The binder, an antibody Fv, covers a mixed surface on thioredoxin from Actinomycetaceae. On one side, acidic residues cluster beside a loop tryptophan. On the other, two helical stretches present mostly leucine, alanine and other nonpolar side chains, bordered by polar loops.

Target sequence: MATLEITTENLQDTIEKNDIVFLDFWADWCPPCRAFGPVFEAASREHPEMVFGKVDTESQPALAAAFKITSIPTLVAFRGGKQVFAQPGALNAQGLGRVIAEVAQ

Starting design: VH: EVQLVESGGGLVQPGGSLKLSCAASGFTFSRYIVHWVRQASGKGLEWVGRIDRKFKGGATAYAASMRGRLTISRDDSKNTAFLQMNSLKSDDTAMYYCVINMKVPFDQWGQGTLVTVSS VL: DIVMTQSPLSLSVTPGEPASISCRSSQSLLLILGHSILEWYLQKPGQSPQPLIYLQSNRFSGVPDRFSGSGSGTDFTLKIIRVEAEDAGTYYCMQSLKEPATFGQGTRLEIK

This is the structural model for those sequences.
């Protein structure tokens, strides 16, 4: 599986043990989230050295609250265990590609 | 207005069975995990189990102390969750609450239904 | 399971005076970004528990600012600056970092 399900139990290990981690905060009922999901998954296959994690905001309310998620989808990125990016809204493949390149430099 | 209303409590003899209901209104019930928490008289709170959303597979989990005596189910068409309790013991006497995580952990509680297990 | 331990288990306070309740967890509740997954609830006499504080320090909607939560990792404190009569009841801390969710034993606050 190219993307990883993120919960309160695995978030910290994921962030600490991987150089670059992207988090997609989403829900099944959210049409823009359903549009973004395939874009996010495709990027995970193109970048096997990075972690692409999905946070189901319906099952992970503590994570949504901790990251102050007020709209979905929201993309968050970590580098070296530190948050370096957070943006609400669905991205297309080109937009996500630019964010990935920026986080990786 | 979000509401959770438990029912089905009552007096039952040791070894008996009881089915509790949690009726929900004011929100889209099928989107939420339903938890059960109990409180013995004058005692603390104890999580007893939960049921996930049916569209995610409806998986259940139970506290170890219940050792296969509980079954949690839900009927999303009726906005209702259920707690079937079997082989009841006197130390199962408690107020039983249904609870959901709406925005933050355990932020919506019902009023509870009392289960008394006594001869 | 993560064990949650509260102290004191009972507290009697004169109106207008401060109150402080401690909660300790057997494992760190710390999440990335400095948040710990630690909640406080108040159960007033004859009522179900109601949310008070979430993620260690955030007040739930409608909770007066005389309530504050603090701490990190394994040690947490709930403070009431000036206790009022309606604050009477039992206070519980809870963790939901790992299933099963677990509660402290409760601290009964009485108003003199």
């Amino acid at each position: 599986m190219a993307t990883l399900e993120i919960t309160t139990e695995n978030l910290q290990d994921t962030i600490e043990k991987n150089d670059i981690v992207f988090l997609d905060f989403w829900a099944d009922w959210c049409p823009p989230c359903r549009a973004f999901g395939p874009v996010f998954e495709a990027a995970s296959r193109e970048h096997p050295e990075m972690v692409f994690g999905k946070v189901d905001t319906e099952s992970q309310p503590a994570l949504a609250a901790a990251f102050k998620i007020t709209s979905i989808p929201t993309l968050v990125a970590f580098r070296g265990g530190k948050q370096v990016f957070a943006q609400p809204g669905a991205l297309n493949a080109q937009g996500l590609g630019r964010v990935i390149a920026e986080v990786a430099q | 207005e979000v509401q959770l209303v438990e029912s089905g409590g009552g007096l039952v003899q040791p070894g008996g069975s009881l089915k509790l209901s949690c009726a929900a209104s004011g929100f889209t019930f099928s989107r939420y995990i339903v938890h059960w928490v109990r409180q013995a008289s004058g005692k603390g709170l104890e999580w007893v189990g939960r049921i996930d959303r049916k569209f995610k597979g409806g998986a259940t989990a139970y506290a170890a102390s219940m050792r296969g005596r509980l079954t949690i189910s839900r009927d999303d068409s009726k906005n209702t969750a259920f707690l079937q309790m079997n082989s009841l013991k006197s130390d199962d006497t408690a107020m039983y609450y249904c609870v959901i995580n709406m925005k933050v952990p355990f932020d919506q509680w019902g009023q509870g239904t009392l289960v008394t297990v006594s001869s | 399971d993560i064990v949650m331990t509260q102290s004191p288990l009972s507290l009697s306070v004169t109106p207008g005076e401060p109150a402080s309740i401690s909660c300790r967890s057997s494992q760190s509740l710390l999440l990335i970004l400095g948040h710990s997954i630690l909640e406080w609830y108040l159960q007033k006499p004859g009522q179900s528990p109601q949310p008070l504080i979430y993620l260690q320090s955030n007040r739930f909607s409608g909770v007066p600012d005389r309530f504050s939560g603090s701490g990190s990792g394994t040690d947490f404190t709930l403070k009431i600056i000036r206790v009022e009569a309606e604050d009477a009841g039992t206070y519980y801390c809870m963790q939901s970092l790992k299933e099963p969710a677990t509660f402290g034993q409760g601290t009964r606050l009485e108003i003199k």

All structures and outcomes are computed rather than measured, with each effect judged from a predicted interface. Numbering is sequential along each chain, and binder residues are marked VH or VL.

At the start, VH Arg53 and VH Lys56 form salt bridges with target Asp56, and the lysine also pairs with target Asp28. VH Arg31 lies against target Trp29, while CDR-H3 and the VL loops cover the helices and target Thr8 and Glu9.

## Mutant 1

The first variant assessed is VH Phe55→Tyr, and its predicted binding is far stronger than that of the starting design. The ring still rests on target Asp28, and the position gains a hydrogen bond to target Glu58, plausibly because a hydroxyl suits that carboxylate. VH Arg53 also gains a salt bridge to Glu58. The replacement is kept.

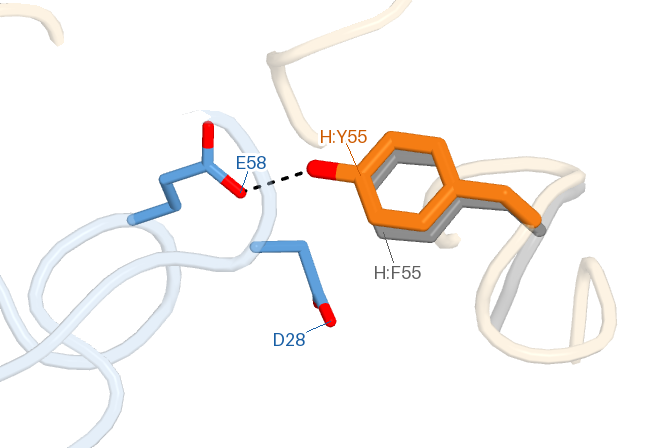
VH Phe55→Tyr beside target Asp28 and Glu58, with the old side chain gray, the new one orange and target residues blue. The close-ups each come from a single predicted structure, whose polar contacts are dashed; the text counts only contacts that most of the models share.

## Mutant 2

Incorporating VH Asp52→Met/VH Arg53→Ser/VL Leu97→Phe is predicted to boost affinity greatly. VH Met52 lies against target Glu58 and Ser59, where the aspartate had no steady contact and may have been repelled. VH Ser53 trades the arginine's salt bridges for hydrogen bonds to Glu58, including a backbone bond, while VH Tyr55 loses its bond to that residue. VL Phe97 extends its packing from target Thr8 to Glu9. The contributions cannot be separated, and all three replacements carry forward.

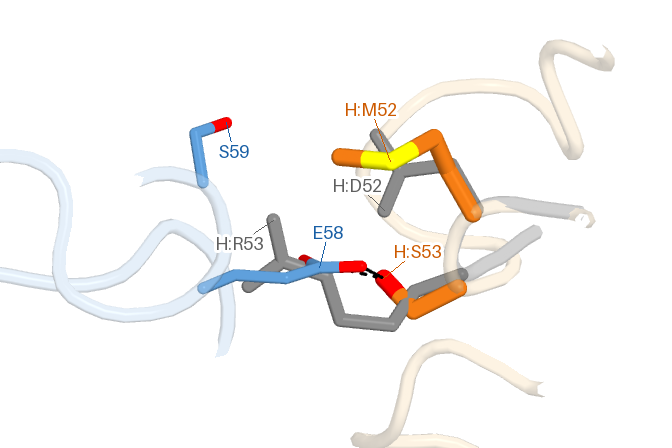
VH Arg53→Ser/VH Asp52→Met near target Glu58 and Ser59, with the old binder laid onto the new pose.

## Mutant 3

With VH Arg31→Tyr in place, the binder roughly matches the best design so far in predicted binding. Both side chains rest on target Trp29, and either a guanidinium group or an aromatic ring can suit an indole. The replacement is not kept.

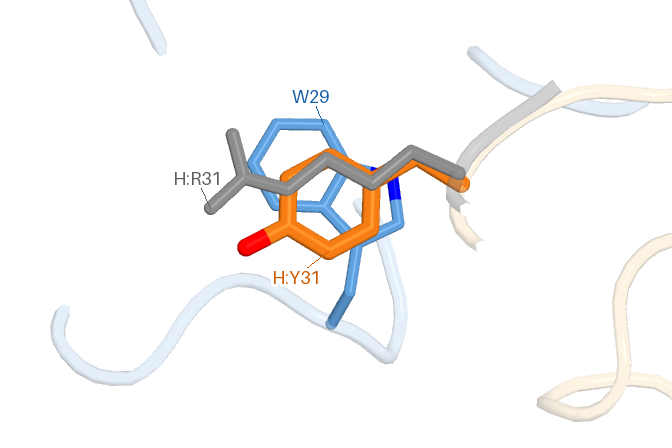
VH Arg31→Tyr beside target Trp29.

## Mutant 4

In the VH Asn101→Asp/VL His35→Leu/VL Ser36→Ala variant, predicted recognition of the target is essentially intact. VH Asp101 keeps the contact with target Pro61, VL Leu35 meets target Ala66 more fully than the histidine does, and VL position 36 still has no steady partner. The interface changes little, and the set is not adopted.

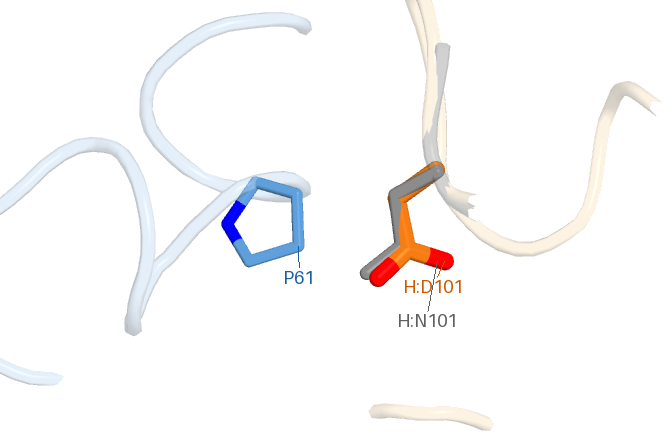
VH Asn101→Asp beside target Pro61.

## Mutant 5

The variant assessed here is VH Met52→Asp/VH Tyr55→Leu/VL Ile32→Ser, and its predicted binding is weaker than that of the best design so far. VH Asp52 gives up target Glu58 and Ser59, while VH Leu55 and VH Lys56 both lose target Asp28. VL Ser32 leaves target Phe67 and Phe78, although VL Leu33 takes over those contacts. A poorer fit at the acidic patch is a likely cause, and the mutant is dropped.

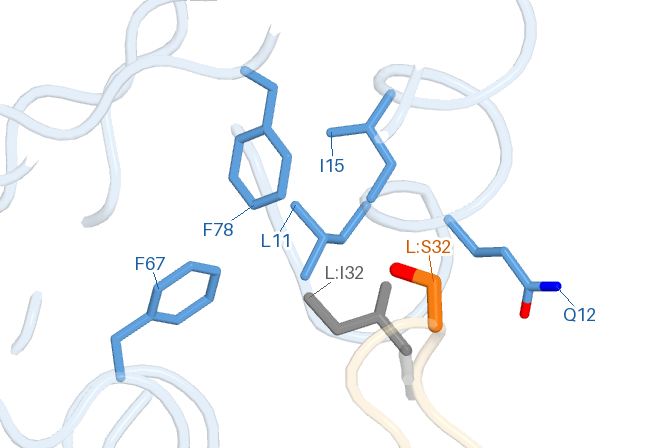
VL Ile32→Ser among target Leu11, Gln12, Ile15, Phe67 and Phe78.

## Mutant 6

Incorporating VH Tyr55→Leu/VL Leu31→Phe/VL Phe97→Tyr is expected to reduce affinity. VH Leu55 and VL Tyr97 retain their partners, while the larger VL Phe31 exchanges target Thr8 for Ala66. Elsewhere, contacts with target Glu58, Pro61 and Phe67 are lost, suggesting a less snug fit overall. This mutant shares VH Leu55 with the previous one, but neither isolates its effect. Nothing is kept.

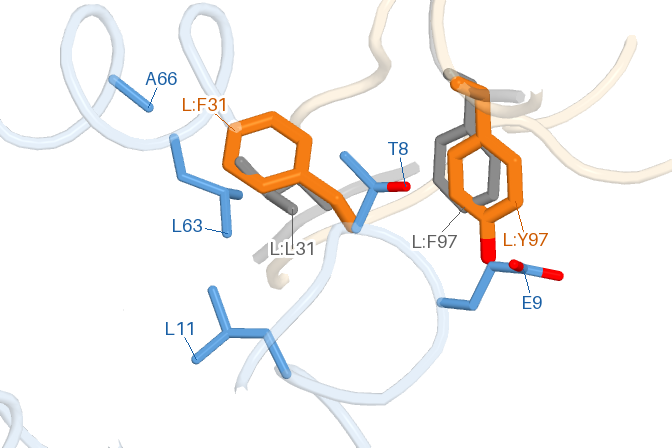
VL Leu31→Phe/VL Phe97→Tyr near target Thr8, Glu9, Leu11, Leu63 and Ala66.

## Mutant 7

With VH Tyr32→Arg/VH Lys56→Ala/VL Leu55→Ser in place, the binder falls far below the best design so far in predicted binding. Removing the lysine ends its salt bridges to target Asp28 and Asp56, and the small, polar VL Ser55 only grazes target Ala65 and Ala66. VH Arg32 gains a salt bridge to target Glu58, but VH Met52 and VH Ser53 lose their hold on that residue. The new charge pair apparently cannot offset these losses, and the set is discarded.

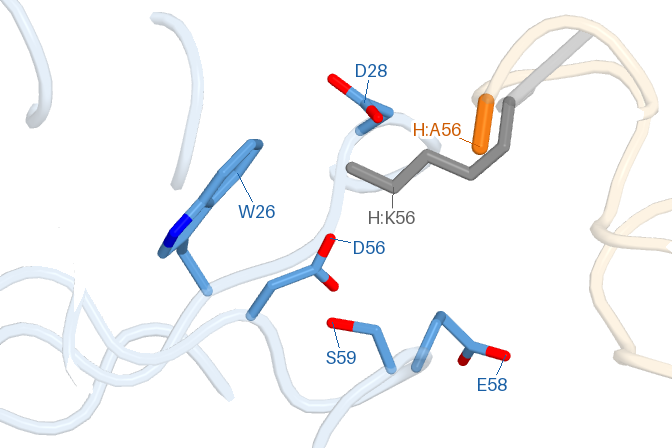
VH Lys56→Ala near target Trp26, Asp28, Asp56, Glu58 and Ser59.

## Mutant 8

In the VH Arg31→Val/VH Asn101→Trp/VH Lys103→Met variant, predicted recognition is much poorer. VH Val31 still meets target Trp29, and VH Met103 remains peripheral. VH Trp101 covers target Pro61 and Ala62, but VH Pro105 loses both and VH Val104 loses target Ala65. The bulky indole may lift the rest of CDR-H3 off the helix. None of these replacements is retained.

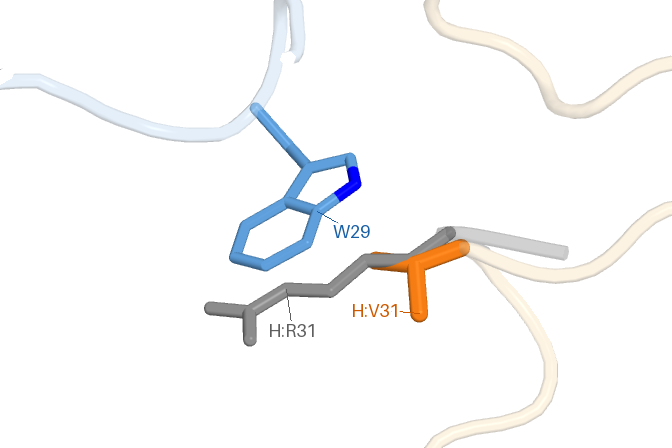
VH Arg31→Val beside target Trp29.

## Mutant 9

For VH Arg31→Tyr/VH Ile33→Ala/VL Leu55→Val, predicted binding is stronger than that of the best design so far. VH Tyr31 stays on target Trp29, VH Ala33 largely withdraws from target Glu58, and VL Val55 still covers target Ala65 and Ala66. VL Tyr54 now reaches Ala65 and VL Asn58 hydrogen bonds to target Lys68, although some packing is lost elsewhere. Since VH Arg31→Tyr alone is neutral, the gain probably involves one or both smaller side chains, which may let CDR-L2 settle closer. All three carry forward.

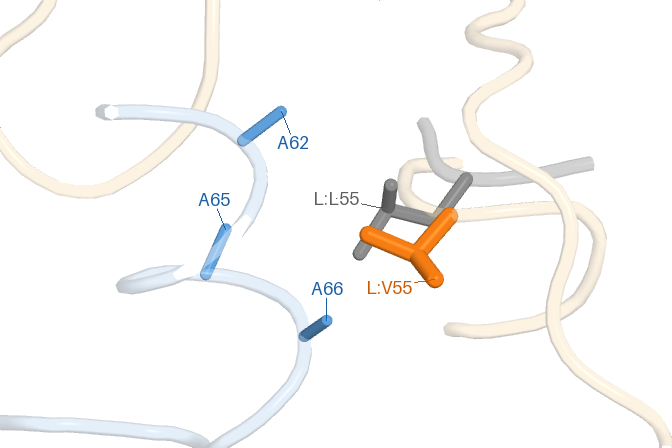
VL Leu55→Val near target Ala62, Ala65 and Ala66.

## Mutant 10

Incorporating VH Tyr31→Arg/VH Ser53→Asn/VL Phe97→Leu is predicted to reduce affinity sharply. VH Arg31 keeps target Trp29. VH Asn53 still hydrogen bonds to target Glu58 but lacks the backbone bond, and VH Met52 slips off that residue. VL Leu97 no longer reaches target Glu9. Either site could account for the decline, and the mutant is dropped.

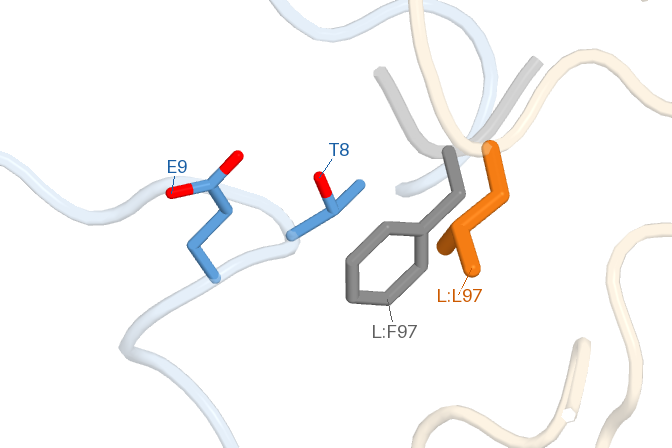
VL Phe97→Leu beside target Thr8 and Glu9.

## Mutant 11

With VH Tyr55→Asn/VL Tyr54→Arg/VL Phe97→Leu in place, the binder is predicted to underperform the best design so far by a wide margin. Each replacement removes an aromatic ring: VH Asn55 loses target Trp29, VL Arg54 scarcely reaches target Ala65, and VL Leu97 loses target Glu9. The hydrogen bond to target Lys68 also disappears. Reduced packing at several sites is the likely explanation, and nothing is kept.

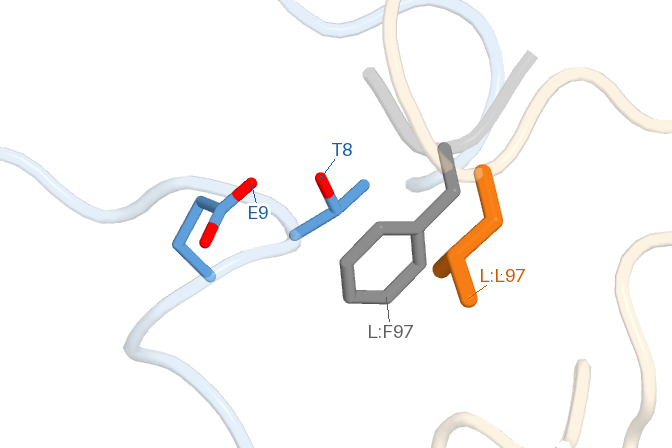
VL Phe97→Leu with target Thr8 and Glu9.

## Mutant 12

In the VH Ser53→Ala/VL Leu31→Glu/VL Ile32→Phe variant, predicted recognition is far poorer. The complex cannot be modelled reliably, so no new contacts are available to explain the result. On chemical grounds, glutamate should fit poorly where VL Leu31 meets target Leu11 and Leu63, and alanine lacks the serine hydroxyl near target Glu58. The set is discarded.

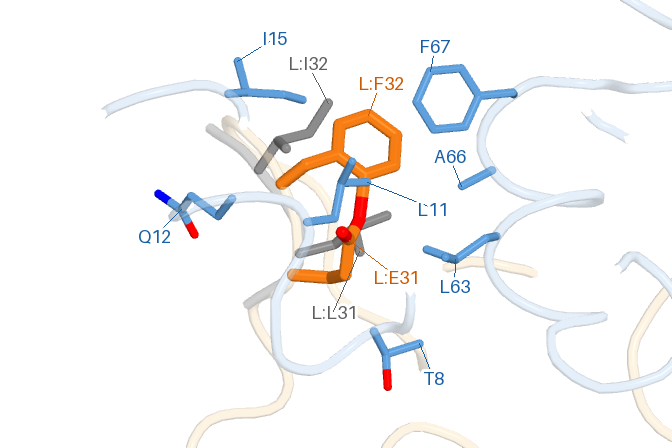
VL Ile32→Phe/VL Leu31→Glu near target Thr8, Leu11, Gln12, Ile15, Leu63, Ala66 and Phe67.

## Mutant 13

The variant assessed here is VL Tyr54→Trp, and its predicted binding is on par with that of the best design so far. The larger ring at this framework position keeps target Ala65 and adds Lys68, while VL Asn58 loses its hydrogen bond to that lysine. Gain and loss may cancel, and the tyrosine stays.

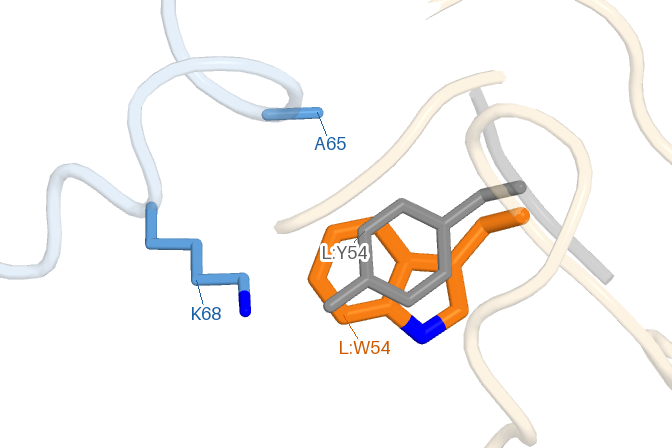
VL Tyr54→Trp beside target Ala65 and Lys68.

## Mutant 14

Incorporating VL Asn58→Arg is not expected to alter affinity appreciably. In place of the hydrogen bond to target Lys68, the arginine bonds to the backbone of target Ala65 and Ala66 and lies along Ala66 and Lys68. Its positive charge sits close to the lysine's, which may offset the added contacts. The asparagine stays.

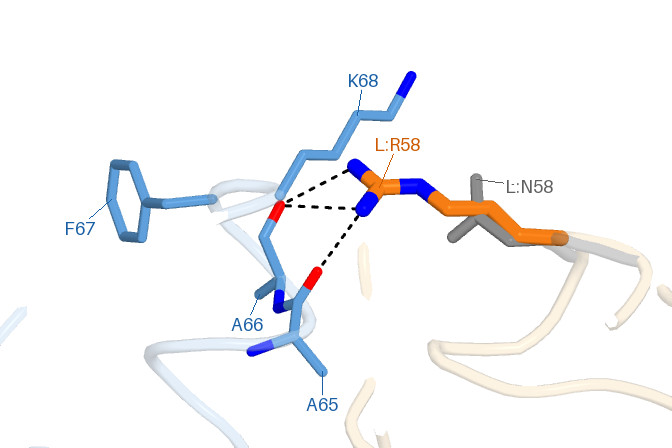
VL Asn58→Arg near target Ala65, Ala66, Phe67 and Lys68.

## Mutant 15

With VH Asn101→Leu/VL Ile37→Phe/VL Phe97→His in place, the binder trails far behind the best design so far in predicted binding. VH Leu101 keeps target Pro61, and VL Phe37 spreads from target Ala62 to Thr8 and Leu63. However, VL His97 loses target Glu9 and VH Val104 loses target Ala65. Crowding over the helix, or the smaller, more polar ring at VL position 97, could be responsible. The set is dropped.

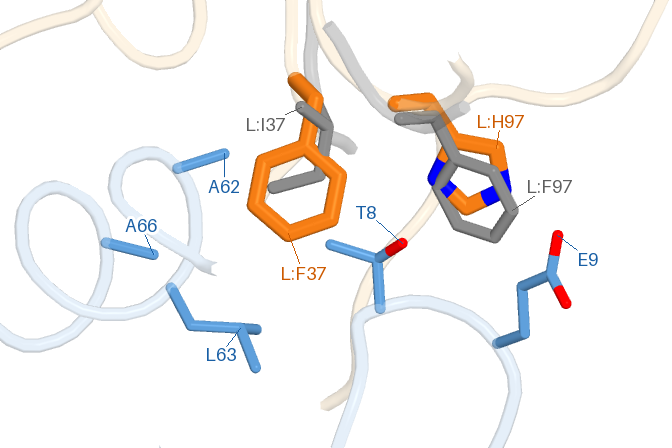
VL Ile37→Phe/VL Phe97→His near target Thr8, Glu9, Ala62, Leu63 and Ala66.

## Mutant 16

In the VH Tyr31→Lys/VL Val55→Leu/VL Phe97→Leu variant, predicted recognition is much poorer. VH Lys31 and VL Leu55 keep their partners, but VL Tyr54 loses target Ala65 and VL Asn58 loses target Lys68. This fits the idea that the longer leucine holds its neighbors away from the surface. VL Leu97 again misses target Glu9, so the cause may be shared. Nothing carries forward.

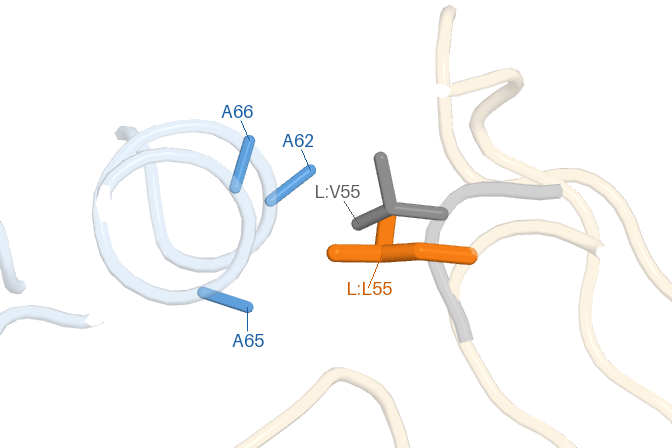
VL Val55→Leu near target Ala62, Ala65 and Ala66.

## Mutant 17

For VL Ile37→Val, predicted binding is comparable to that of the best design so far. Valine still rests on target Ala62, suggesting that the extra carbon of isoleucine adds little. The isoleucine is retained.

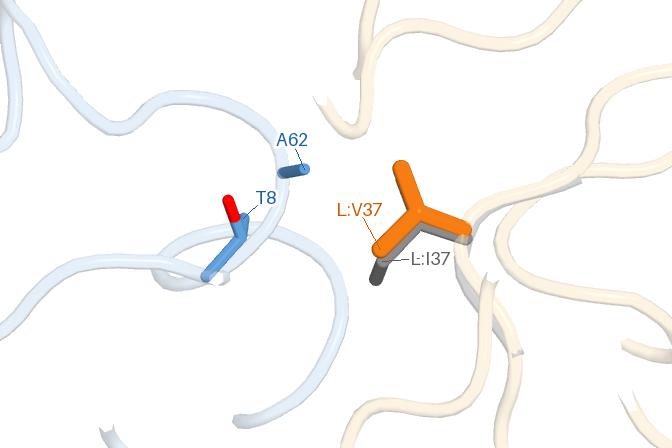
VL Ile37→Val near target Thr8 and Ala62.

## Mutant 18

Incorporating VL Leu30→Ser is predicted to leave affinity about the same. Both side chains only brush target Gln12, which probably explains the tolerance. VL Ile32 gains contacts with target Gln12 and Phe78 without evident benefit, and the replacement is not adopted.

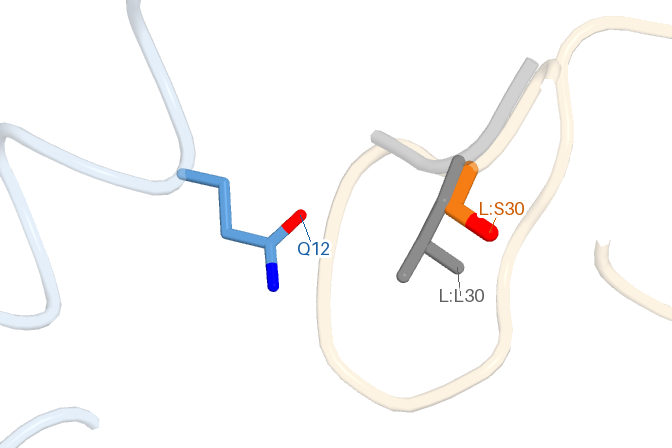
VL Leu30→Ser beside target Gln12.

## The final design and the target's preferences

The best design overall is mutant 9, with predicted binding far stronger than at the start. It carries VH Arg31→Tyr/Ile33→Ala/Asp52→Met/Arg53→Ser/Phe55→Tyr and VL Leu55→Val/Leu97→Phe.

Final design: VH: EVQLVESGGGLVQPGGSLKLSCAASGFTFSYYAVHWVRQASGKGLEWVGRIMSKYKGGATAYAASMRGRLTISRDDSKNTAFLQMNSLKSDDTAMYYCVINMKVPFDQWGQGTLVTVSS VL: DIVMTQSPLSLSVTPGEPASISCRSSQSLLLILGHSILEWYLQKPGQSPQPLIYVQSNRFSGVPDRFSGSGSGTDFTLKIIRVEAEDAGTYYCMQSFKEPATFGQGTRLEIK

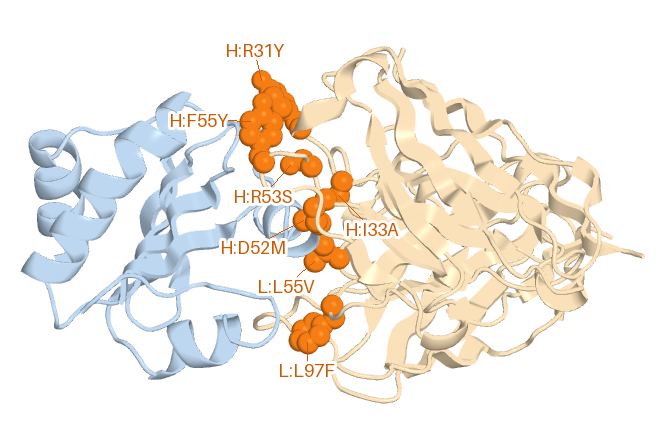
The whole final complex, with the target pale blue, the binder pale orange and side chains that differ from the start as orange spheres.

At the acidic patch, the predictions favor a positive charge at VH position 56 for target Asp28 and Asp56, with uncharged VH Met52 and small, hydrogen-bonding VH Ser53 at target Glu58. They also favor VH Tyr55 against target Asp28 and Trp29. That tyrosine is the only gain isolated by a single replacement, so the other preferences are inferred from combinations.

Over the helices, the predictions favor nonpolar side chains of modest size: VL Leu31 on target Leu11 and Leu63, and VL Val55, VH Val104, VH Pro105 and isoleucine or valine at VL position 37 on the target's alanines. Aromatic rings suit the borders, with tyrosine or tryptophan at VL position 54 and phenylalanine at VL position 97, over target Thr8 and Glu9. VH position 31 and VL positions 30 and 58 each tolerate the replacement tried there alone.

The predictions disfavor designs with an acidic residue at VH position 52 or VL position 31, without VH Lys56, or with leucine or histidine in place of VL Phe97. Designs with added bulk at VH position 101 or VL position 37 also fare poorly, as the contacts that large rings gain there come with losses along CDR-H3.